The binder covered a largely helical, glutamate-rich face of a HEAT repeat-containing protein from Bacteroidota, together with a loop that leads into one of those helices. All structures and effects on binding described here were computed, so they are plausible estimates and not measurements.

The target sequence was: MKFPTTPEDLKNELFNSVDKINQVGDLRIRQLIQILPKVSDEIIIEGIIQVFEDENRVDSVYTDQKYAGIILKKLNPKTEESAASILSRTLKNWNKSVEELPFWMKDNYGIESVKQVFSELEKTNLTSLESEKLKTMKRFLGIKS

The starting binder, an antibody Fv, was: VH: QVQLVQSGAEVKKPGSSVKVSCKASGGTFRNYEISWVRQAPGQGLEWMGWILFKFGIANYAQKFQGRVIITADESSNTAYMELNSLKSEDTAVYYCAKGQKKKDGDKISYSSHSLDIWGQGTMVTVSS VL: DIVLTQTPLSLPVSLGDQASISCRSSQSVKEGGRRLSVHWYLQKPGQSPKLLIYKTSNRESGVPDRFSGSGSGTDFTLKISRVEAEDLGVYFCSQPNPGDQLTFGAGTKLELK

Modelled complex:
């Protein structure tokens, strides 16, 4: 397993690990998680957010994002990228079963900042699916509509 | 390389409004935050608010809430700051500036509040 | 509201001097369980501000290594090990605040004696 030195290294290692699940189960993912404490938070977050942005892995979207979410939960990395930016990058492709993403946003930004960004986003021209995903994030975080 | 080019100087009367533009070139700005910062003559920097181009999500400094409107047109890569009910105290240079989104080797900085590229500034003079 | 206090407001120097500029936050800023950092800018006469140091201690590309930033909690410092003529101007610190707000210090003018 290659030590990730770029966000793309991390993303690609996660994708490779998911592609080998039928062979080794989650062994490669567990090994990746063990080395990630030595990787900078900026590389971890950018690599993970790029997993949520990916549109080329249609058959593995849930599994890719679930392990990305597990990494966010276990490492709890910190960013100074805005909540608006993270949400704008992830909402379109976010799988509604990956609760680790909205919980990580709460942990990183605080519940009041997340509520404010959700409120501003609801005033925009969201697709029907994006609106449903936002409502789902609010339910995970206990935010009333 | 990213550049921010602002509209020209304006002279306004008290009670009127001003709208300053900030056009971004040398890249795509849908995922960038653009802040507006003003500087009265001989004074320091005062943050007014910011906008994320994607979705047009804006956030305002409390002092300017209700007087400032920040908007963006993603198709033209242009952000706008409109300040209403102008007073002589609003005489200042108005800057747009972008939040930091960069990689430098294996070092990256996505810091929305670190302003790495600034426009040239737009002088707005409010006089009777 | 969080206030950033810069000291000194004016710092007269000779070229080659070491310079130190302080930025103090009125309270420790913590959002979502992490501490936020301080950024430093230089504004030369007639110019827009330029980013020097981001996230407390990281030099922006092209910034000479004679500039260093440090600090934690409420106290942050910018140091210039050997002042050059091109370093003269007004230095500003800034700090992100809860709710994606941004605050600037009042500035420190670095000027020749």
């Amino acid at each position: 397993m290659k030590f990730p030195t770029t966000p793309e290294d991390l993303k690609n290692e996660l994708f490779n690990s998911v592609d080998k699940i039928n062979q080794v189960g989650d062994l490669r993912i567990r090994q990746l998680i063990q080395i990630l404490p030595k990787v900078s938070d900026e590389i971890i977050i950018e690599g993970i957010i790029q997993v949520f942005e990916d549109e080329n892995r249609v058959d593995s979207v849930y599994t890719d994002q679930k392990y990305a979410g597990i990494i966010l939960k276990k490492l709890n990395p910190k960013t100074e990228e805005s909540a608006a930016s993270i949400l704008s990058r992830t909402l379109k492709n976010w799988n509604k079963s990956v609760e680790e993403l909205p919980f990580w946003m709460k942990d990183n930004y605080g519940i009041e900042s997340v509520k404010q960004v959700f409120s501003e986003l609801e005033k925009t021209n969201l697709t029907s699916l994006e609106s449903e995903k936002l409502k789902t994030m609010k339910r995970f975080l206990g935010i009333k509509s | 390389q990213v550049q921010l080019v602002q509209s020209g100087a304006e002279v306004k009367k008290p009670g009127s409004s001003v709208k300053v533009s900030c056009k971004a070139s040398g890249g795509t700005f849908r995922n960038y935050e653009i802040s507006w910062v003003r500087q009265a003559p001989g004074q320091g920097l005062e943050w007014m608010g910011w906008i994320l181009f994607k979705f047009g999500i804006a956030n305002y400094a409390q002092k300017f809430q209700g007087r400032v409107i920040i908007t963006a047109d993603e198709s033209s890569n242009t952000a706008y700051m409109e300040l209403n009910s102008l007073k002589s105290e609003d005489t200042a240079v108005y800057y747009c500036a972008k939040g930091q989104k960069k990689k430098d080797g294996d070092k990256i900085s996505y810091s929305s509040h670190s302003l790495d590229i600034w426009g040239q500034g737009t002088m707005v003079t409010v006089s009777s | 509201d969080i206030v950033l206090t810069q000291t000194p407001l004016s710092l007269p120097v000779s070229l080659g001097d070491q310079a130190s500029i302080s930025c103090r936050s009125s309270q420790s800023v913590k959002e979502g369980g992490r501490r936020l950092s301080v950024h430093w800018y230089l504004q030369k006469p007639g110019q827009s501000p330029k980013l020097l140091i981001y996230k407390t201690s990281n030099r922006e590309s092209g910034v000479p290594d004679r500039f260093s930033g440090s600090g934690s909690g409420t106290d942050f410092t910018l140091k210039i090990s050997r002042v050059e003529a091109e370093d003269l101007g007004v230095y500003f610190c800034s700090q992100p605040n809860p709710g994606d707000q941004l605050t600037f210090g009042a500035g420190t003018k670095l000027e020749l004696k």

Numbering runs sequentially along each chain, without an antibody scheme. Binder residues carry the prefix VH or VL, and residues without one belong to the target. Each mutant was built on and compared with the reference, the best design up to that point.

The first mutant combined VH S112H and VL H39R. VH Ser112, in CDR-H3, hydrogen-bonded to the backbone of Glu80 and Ser82, while VL His39 grazed Glu80. For this pair, predicted binding to the target was lower. The arginine formed a salt bridge with Glu80, but the histidine lost the serine's bonds, perhaps because a ring could not sit so close to the loop.

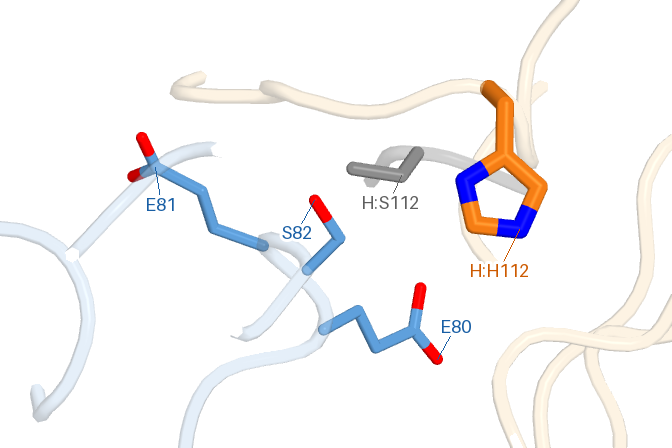
VH S112H beside Glu80, Glu81 and Ser82, with the old side chain gray, the new one orange and target residues blue. These views use one predicted model apiece and draw its polar contacts as dashes; a bond that most other predictions lack is treated as absent in the text.

Next came VH S111H and VL E31Y. VH Ser111 hydrogen-bonded to Glu80, and VL Glu31, in CDR-L1, lay against Tyr109 and bonded to Ser113. In summary, the prediction was a large setback. No reliable binding pose emerged, so contacts could not explain the loss.

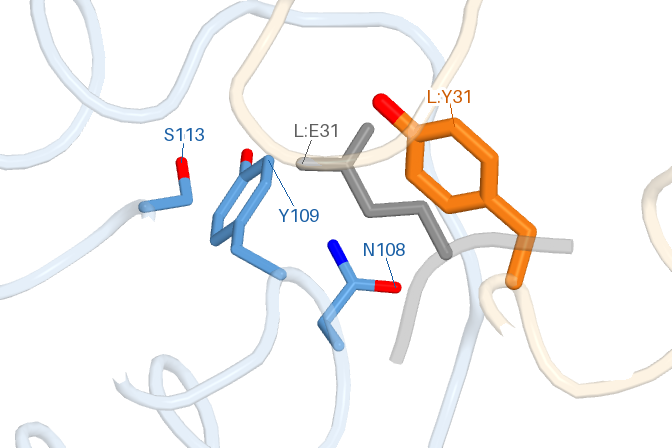
VL E31Y beside Asn108, Tyr109 and Ser113.

VH L52I and VH K101E changed a CDR-H2 leucine resting on Ala84 and a CDR-H3 lysine that paired with Glu81 and bonded to Ser85. Their computed effect on binding was strongly unfavorable. The complex could not be modelled with confidence. Repulsion between the new glutamate and Glu81 was a plausible cause, although the substitutions were not tested separately.

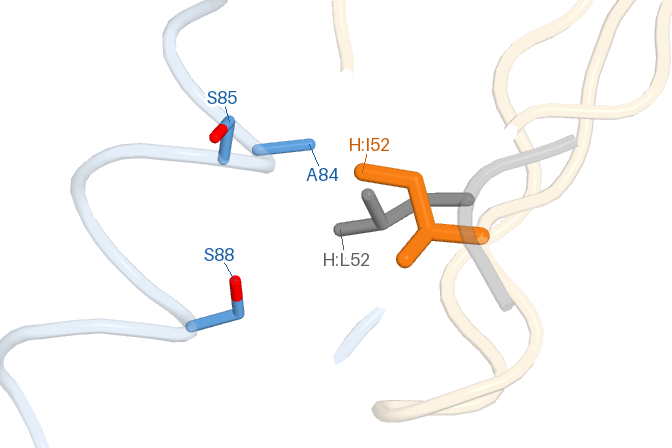
VH L52I beside Ala84, Ser85 and Ser88.

Another mutant carried VH N31A, VH L52F and VH Y110M. The asparagine brushed Ser85, the leucine touched Ala84, and the CDR-H3 tyrosine lay across Glu46 and Glu81, sharing a backbone hydrogen bond with the latter. Predicted binding deteriorated sharply versus the reference. The alanine made no lasting contact, and the methionine only touched Glu81. The phenylalanine reached Ser85 and Ser88, but its CDR-H2 neighbors lost contacts, which suggested crowding.

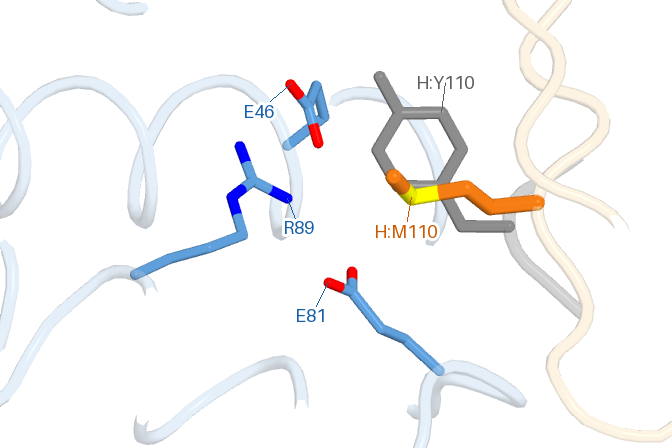
VH Y110M beside Glu46, Glu81 and Arg89.

VH N31Y, VH F55Y and VH D106N followed. VH Phe55, in CDR-H2, sat among Ser88, Leu121, Thr124 and Leu126, whereas VH Asn31 and VH Asp106 only skimmed Ser85 and Thr5, respectively. For this mutant, predicted binding was higher, and it became the reference. VH Tyr31 settled against Ser88 and Arg89, while VH Asn106 remained peripheral. VH Tyr55 kept the ring's contacts and added a hydrogen bond to Glu130, apparently suiting a hydrophobic patch with an acidic rim.

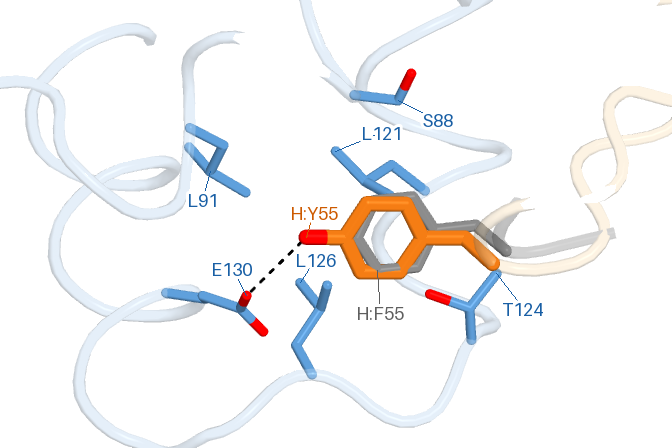
VH F55Y beside Ser88, Leu121, Thr124, Leu126 and Glu130.

The next substitutions were VH Y31S, VH Y110W and VL D100H. They replaced the tyrosine on Ser88 and Arg89, the tyrosine by Glu46 and Glu81, and a CDR-L3 aspartate lightly touching Ser82, Ala83 and Val117. The modelled result amounted to a setback. Although the histidine met Ser82, the serine held no steady contact and the tryptophan rested on Glu81 alone. Lost packing at either tyrosine site may have been responsible.

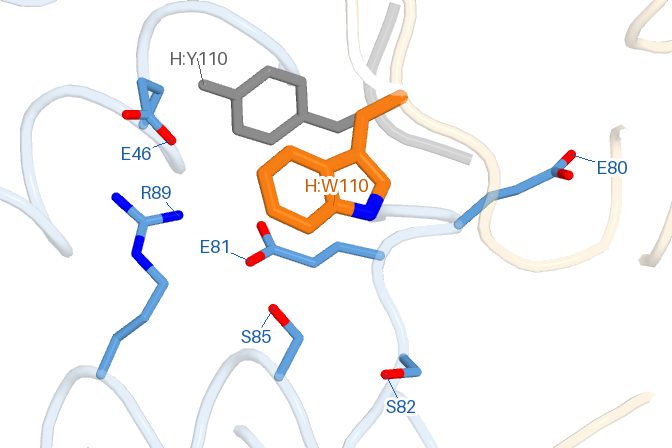
VH Y110W beside Glu46, Glu81 and Arg89.

VH S112V was paired with VL R34Y. The serine gripped the loop from Glu80 to Ser82, and the CDR-L1 arginine hydrogen-bonded to the backbone of Thr79 and Asn108. The predicted effect on binding was highly unfavorable. With no trustworthy pose to inspect, disruption of these backbone contacts remained only a possible explanation.

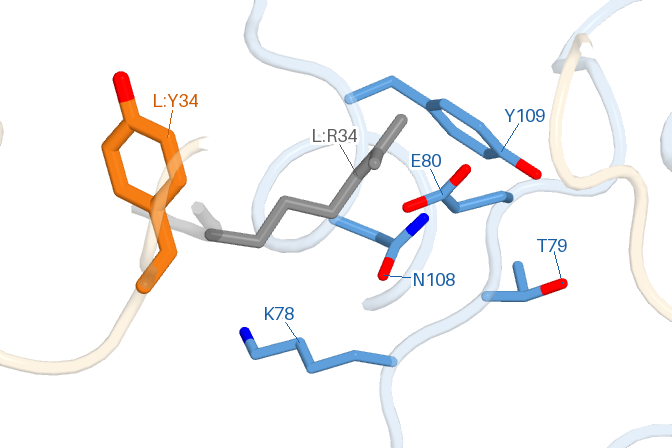
VL R34Y beside Lys78, Thr79 and Asn108, with the mutant laid onto the reference's pose.

VH Y55L and VL G32S altered the tyrosine in the Leu121 patch and a glycine lying loosely near Lys78 and Asp107 to Gly110. Computed binding fell far below that of the reference. The serine found no stable partner, and the leucine kept Ser88 and Leu121 but gave up Thr124, Leu126 and Glu130. It was probably too short to span the patch.

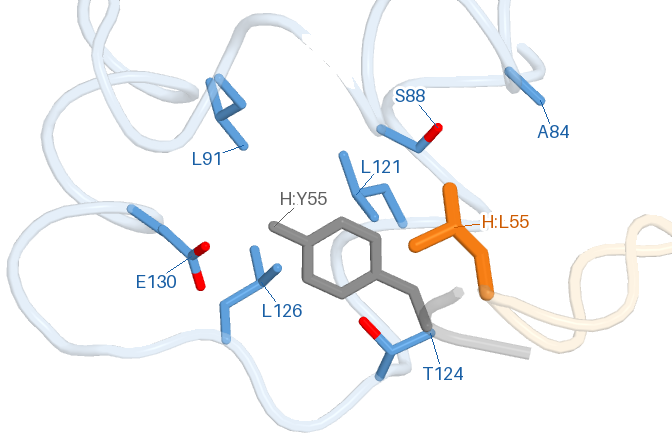
VH Y55L beside Ser88, Leu121, Thr124, Leu126 and Glu130.

The same tyrosine changed in VH Y55R, alongside VH I108P and VL R34K. VH Ile108 contacted Pro7, Glu42, Ile43 and Glu46, and VL Arg34 held Thr79 and Asn108. For these three, expected binding was lower. VH Arg55 made a salt bridge with Glu130 but packed only against Leu121, and neither the proline nor the lysine stayed in contact. The new charge pair seemingly could not repay those losses.

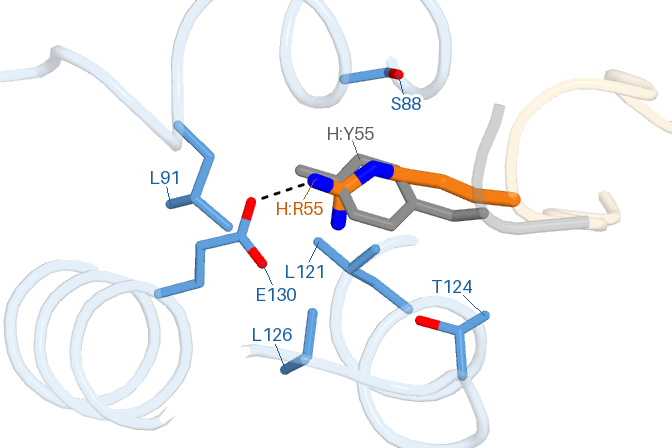
VH Y55R beside Leu121, Leu126 and Glu130.

VH N59G, VH S112N and VL E31G each replaced a hydrogen-bonding residue, whose partners were Gln116, the backbone of Glu80 and Ser82, and Ser113, respectively. Taken together, they were a major predicted setback. The binder could not be placed reliably, and no single substitution could be blamed.

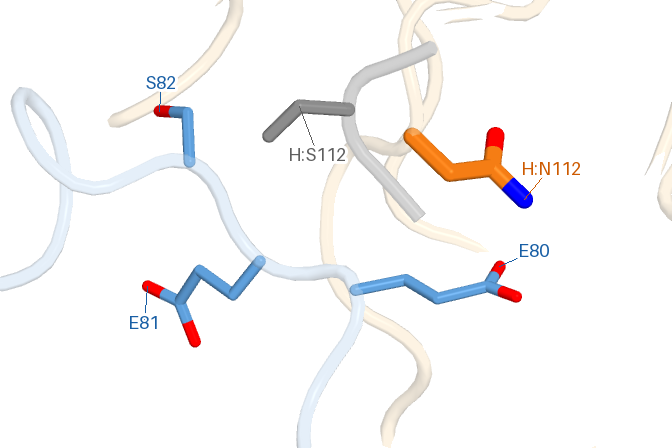
VH S112N beside Glu80, Glu81 and Ser82.

A further mutant joined VH K101Y, VL R34T and VL S37K. The lysine touched Glu81 and bonded to Ser85, the arginine bonded to Thr79 and Asn108, and the serine bonded to Glu80. The prediction rated their effect on binding as very unfavorable. No dependable pose was found, possibly because both chains had surrendered polar contacts around the same loop.

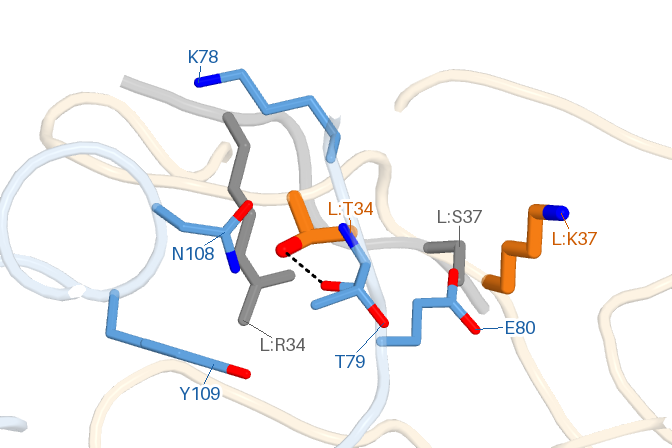
VL R34T and VL S37K beside Thr79, Glu80 and Asn108.

VH K101Y was then combined with VL K55H, replacing the lysine at Glu81 and Ser85 and a CDR-L2 lysine that formed a salt bridge with Glu42 and leaned on Glu80. Modelled binding deteriorated greatly versus the reference. The pose was again uncertain, but removing positive charges opposite an acidic surface was a reasonable suspect.

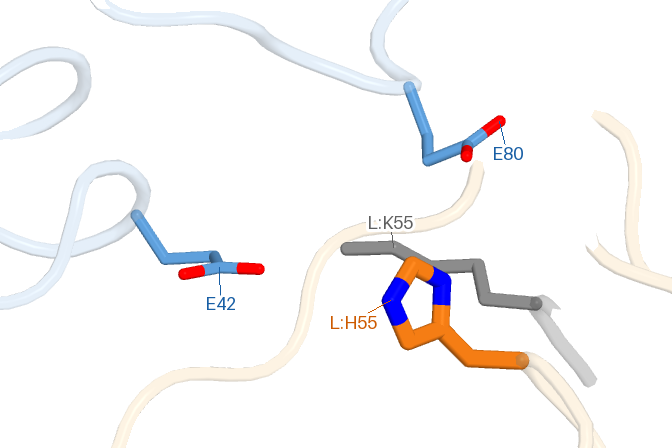
VL K55H beside Glu42 and Glu80.

VH S111N and VL G99N exchanged a serine bonded to Glu80 and a CDR-L3 glycine whose backbone bonded to Ser113. For this combination, computed binding was higher, and both substitutions were carried forward. VL Asn99 hydrogen-bonded to Ser113 and Gln116. VH Asn111 scarcely reached Glu80, but VH His113 now engaged it, and the backbone of VL Pro98 bonded to Ser113. This rearranged network presumably outweighed the loss of the bond from VH Asn59 to Gln116.

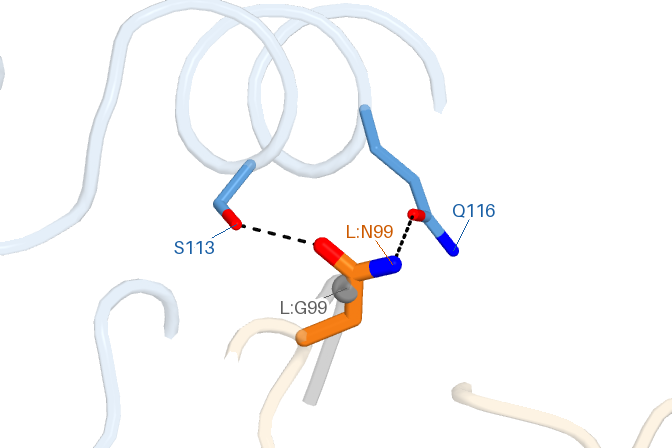
VL G99N beside Ser113 and Gln116.

VH L52I returned with VH I108V and VL G33N. In the reference, the leucine touched Ala84, the isoleucine touched only Pro7, and the glycine grazed Lys78 and Asp107. The predicted result was an improvement, and this mutant became the reference. VH Ile52 added Ser85, VH Val108 added Glu46, and VL Asn33 lay against Lys78 while pairing its backbone with those of Asp107 and Asn108. Any of these could have helped. The tolerance of isoleucine here also pointed to VH K101E as the likelier cause of the earlier loss.

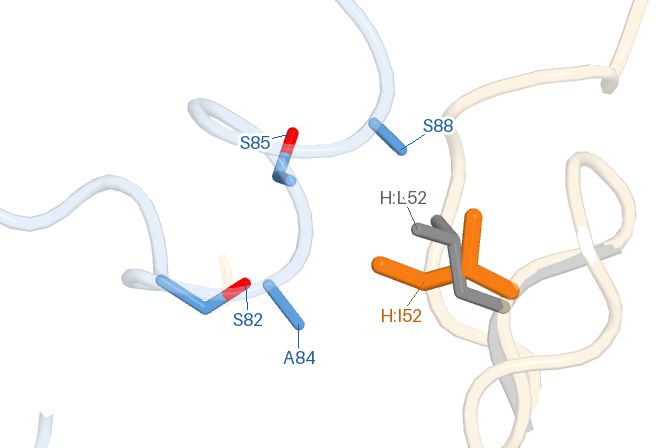
VH L52I beside Ser82, Ala84, Ser85 and Ser88.

VH I52L, VH Y55F and VH N106D restored starting residues. The isoleucine had contacted Ala84 and Ser85, the tyrosine had spanned the patch out to Glu130, and the asparagine had brushed Thr5 and Ile43. Predicted binding weakened versus the reference. The leucine lost Ser85, the aspartate had no steady partner, and the phenylalanine kept its packing but could not bond to Glu130. This was consistent with a useful tyrosine hydroxyl, without isolating its contribution.

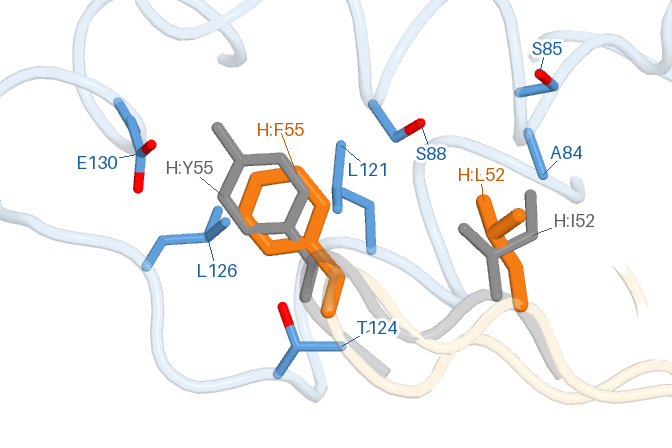
VH Y55F and VH I52L beside Ala84, Ser85, Leu121 and Glu130.

VL R35Y, VL S37G and VL N99D replaced an arginine at the fringe of Glu80, a serine hydrogen-bonded to that glutamate, and the asparagine bonded to Ser113. For this mutant, predicted binding was much lower. The tyrosine and glycine made no lasting contacts, and the aspartate merely brushed Gln116. The lost hydrogen bonds were a likely cause, perhaps compounded by extra negative charge near an acidic target.

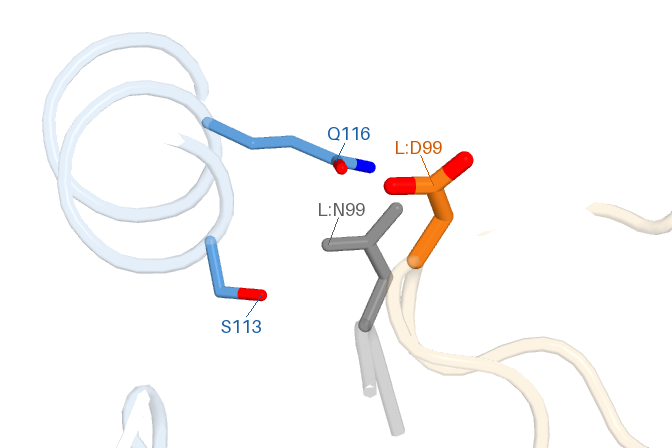
VL N99D beside Ser113 and Gln116.

The best design overall therefore carried VH N31Y, VH L52I, VH F55Y, VH D106N, VH I108V, VH S111N, VL G33N and VL G99N. It had a confidently modelled interface and was predicted to bind far better than the starting Fv.

Its sequence was: VH: QVQLVQSGAEVKKPGSSVKVSCKASGGTFRYYEISWVRQAPGQGLEWMGWIIFKYGIANYAQKFQGRVIITADESSNTAYMELNSLKSEDTAVYYCAKGQKKKDGNKVSYNSHSLDIWGQGTMVTVSS VL: DIVLTQTPLSLPVSLGDQASISCRSSQSVKEGNRRLSVHWYLQKPGQSPKLLIYKTSNRESGVPDRFSGSGSGTDFTLKISRVEAEDLGVYFCSQPNPNDQLTFGAGTKLELK

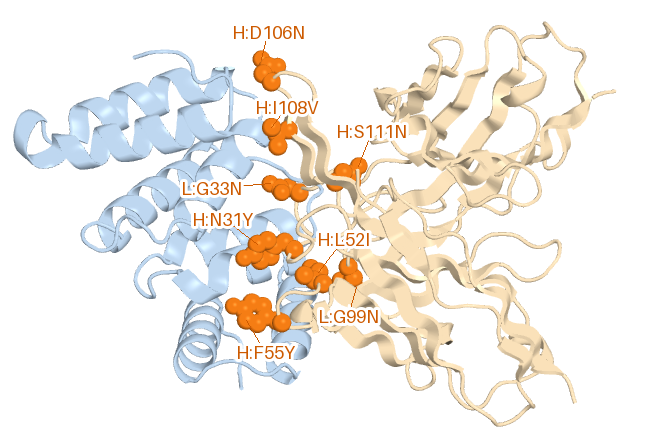
The final complex, with the target pale blue, the binder pale orange and side chains that differ from the start as orange spheres.

Because substitutions always came in groups, the preferences at single positions remained inferences. At the center, the predictions favored a close polar grip on the loop from Glu80 to Ser82, with small serines at VH 112 and VL 37, supported by VH Glu33, VH Trp50 and VH His113. Around it they favored tyrosines: at VH 55 to span the Leu121 patch and bond to Glu130, at VH 31 to cover Ser88 and Arg89, and at VH 110 to lie across Glu46 and Glu81. Compact branched side chains suited VH 52 and VH 108. Along the stretch from Asp107 to Ser113, the preferred residues were polar, namely VL Glu31, VL Asn33, VL Arg34 and VL Asn99.

The predictions also favored keeping the lysines at VH 101, VH 103 and VL 55, near Glu81, Glu8 and Glu42. They disfavored designs that enlarged VH Ser112, put a nonaromatic residue at VH 55, replaced VH Tyr110 or VL Arg34, or removed or reversed the positive charges facing this acidic surface.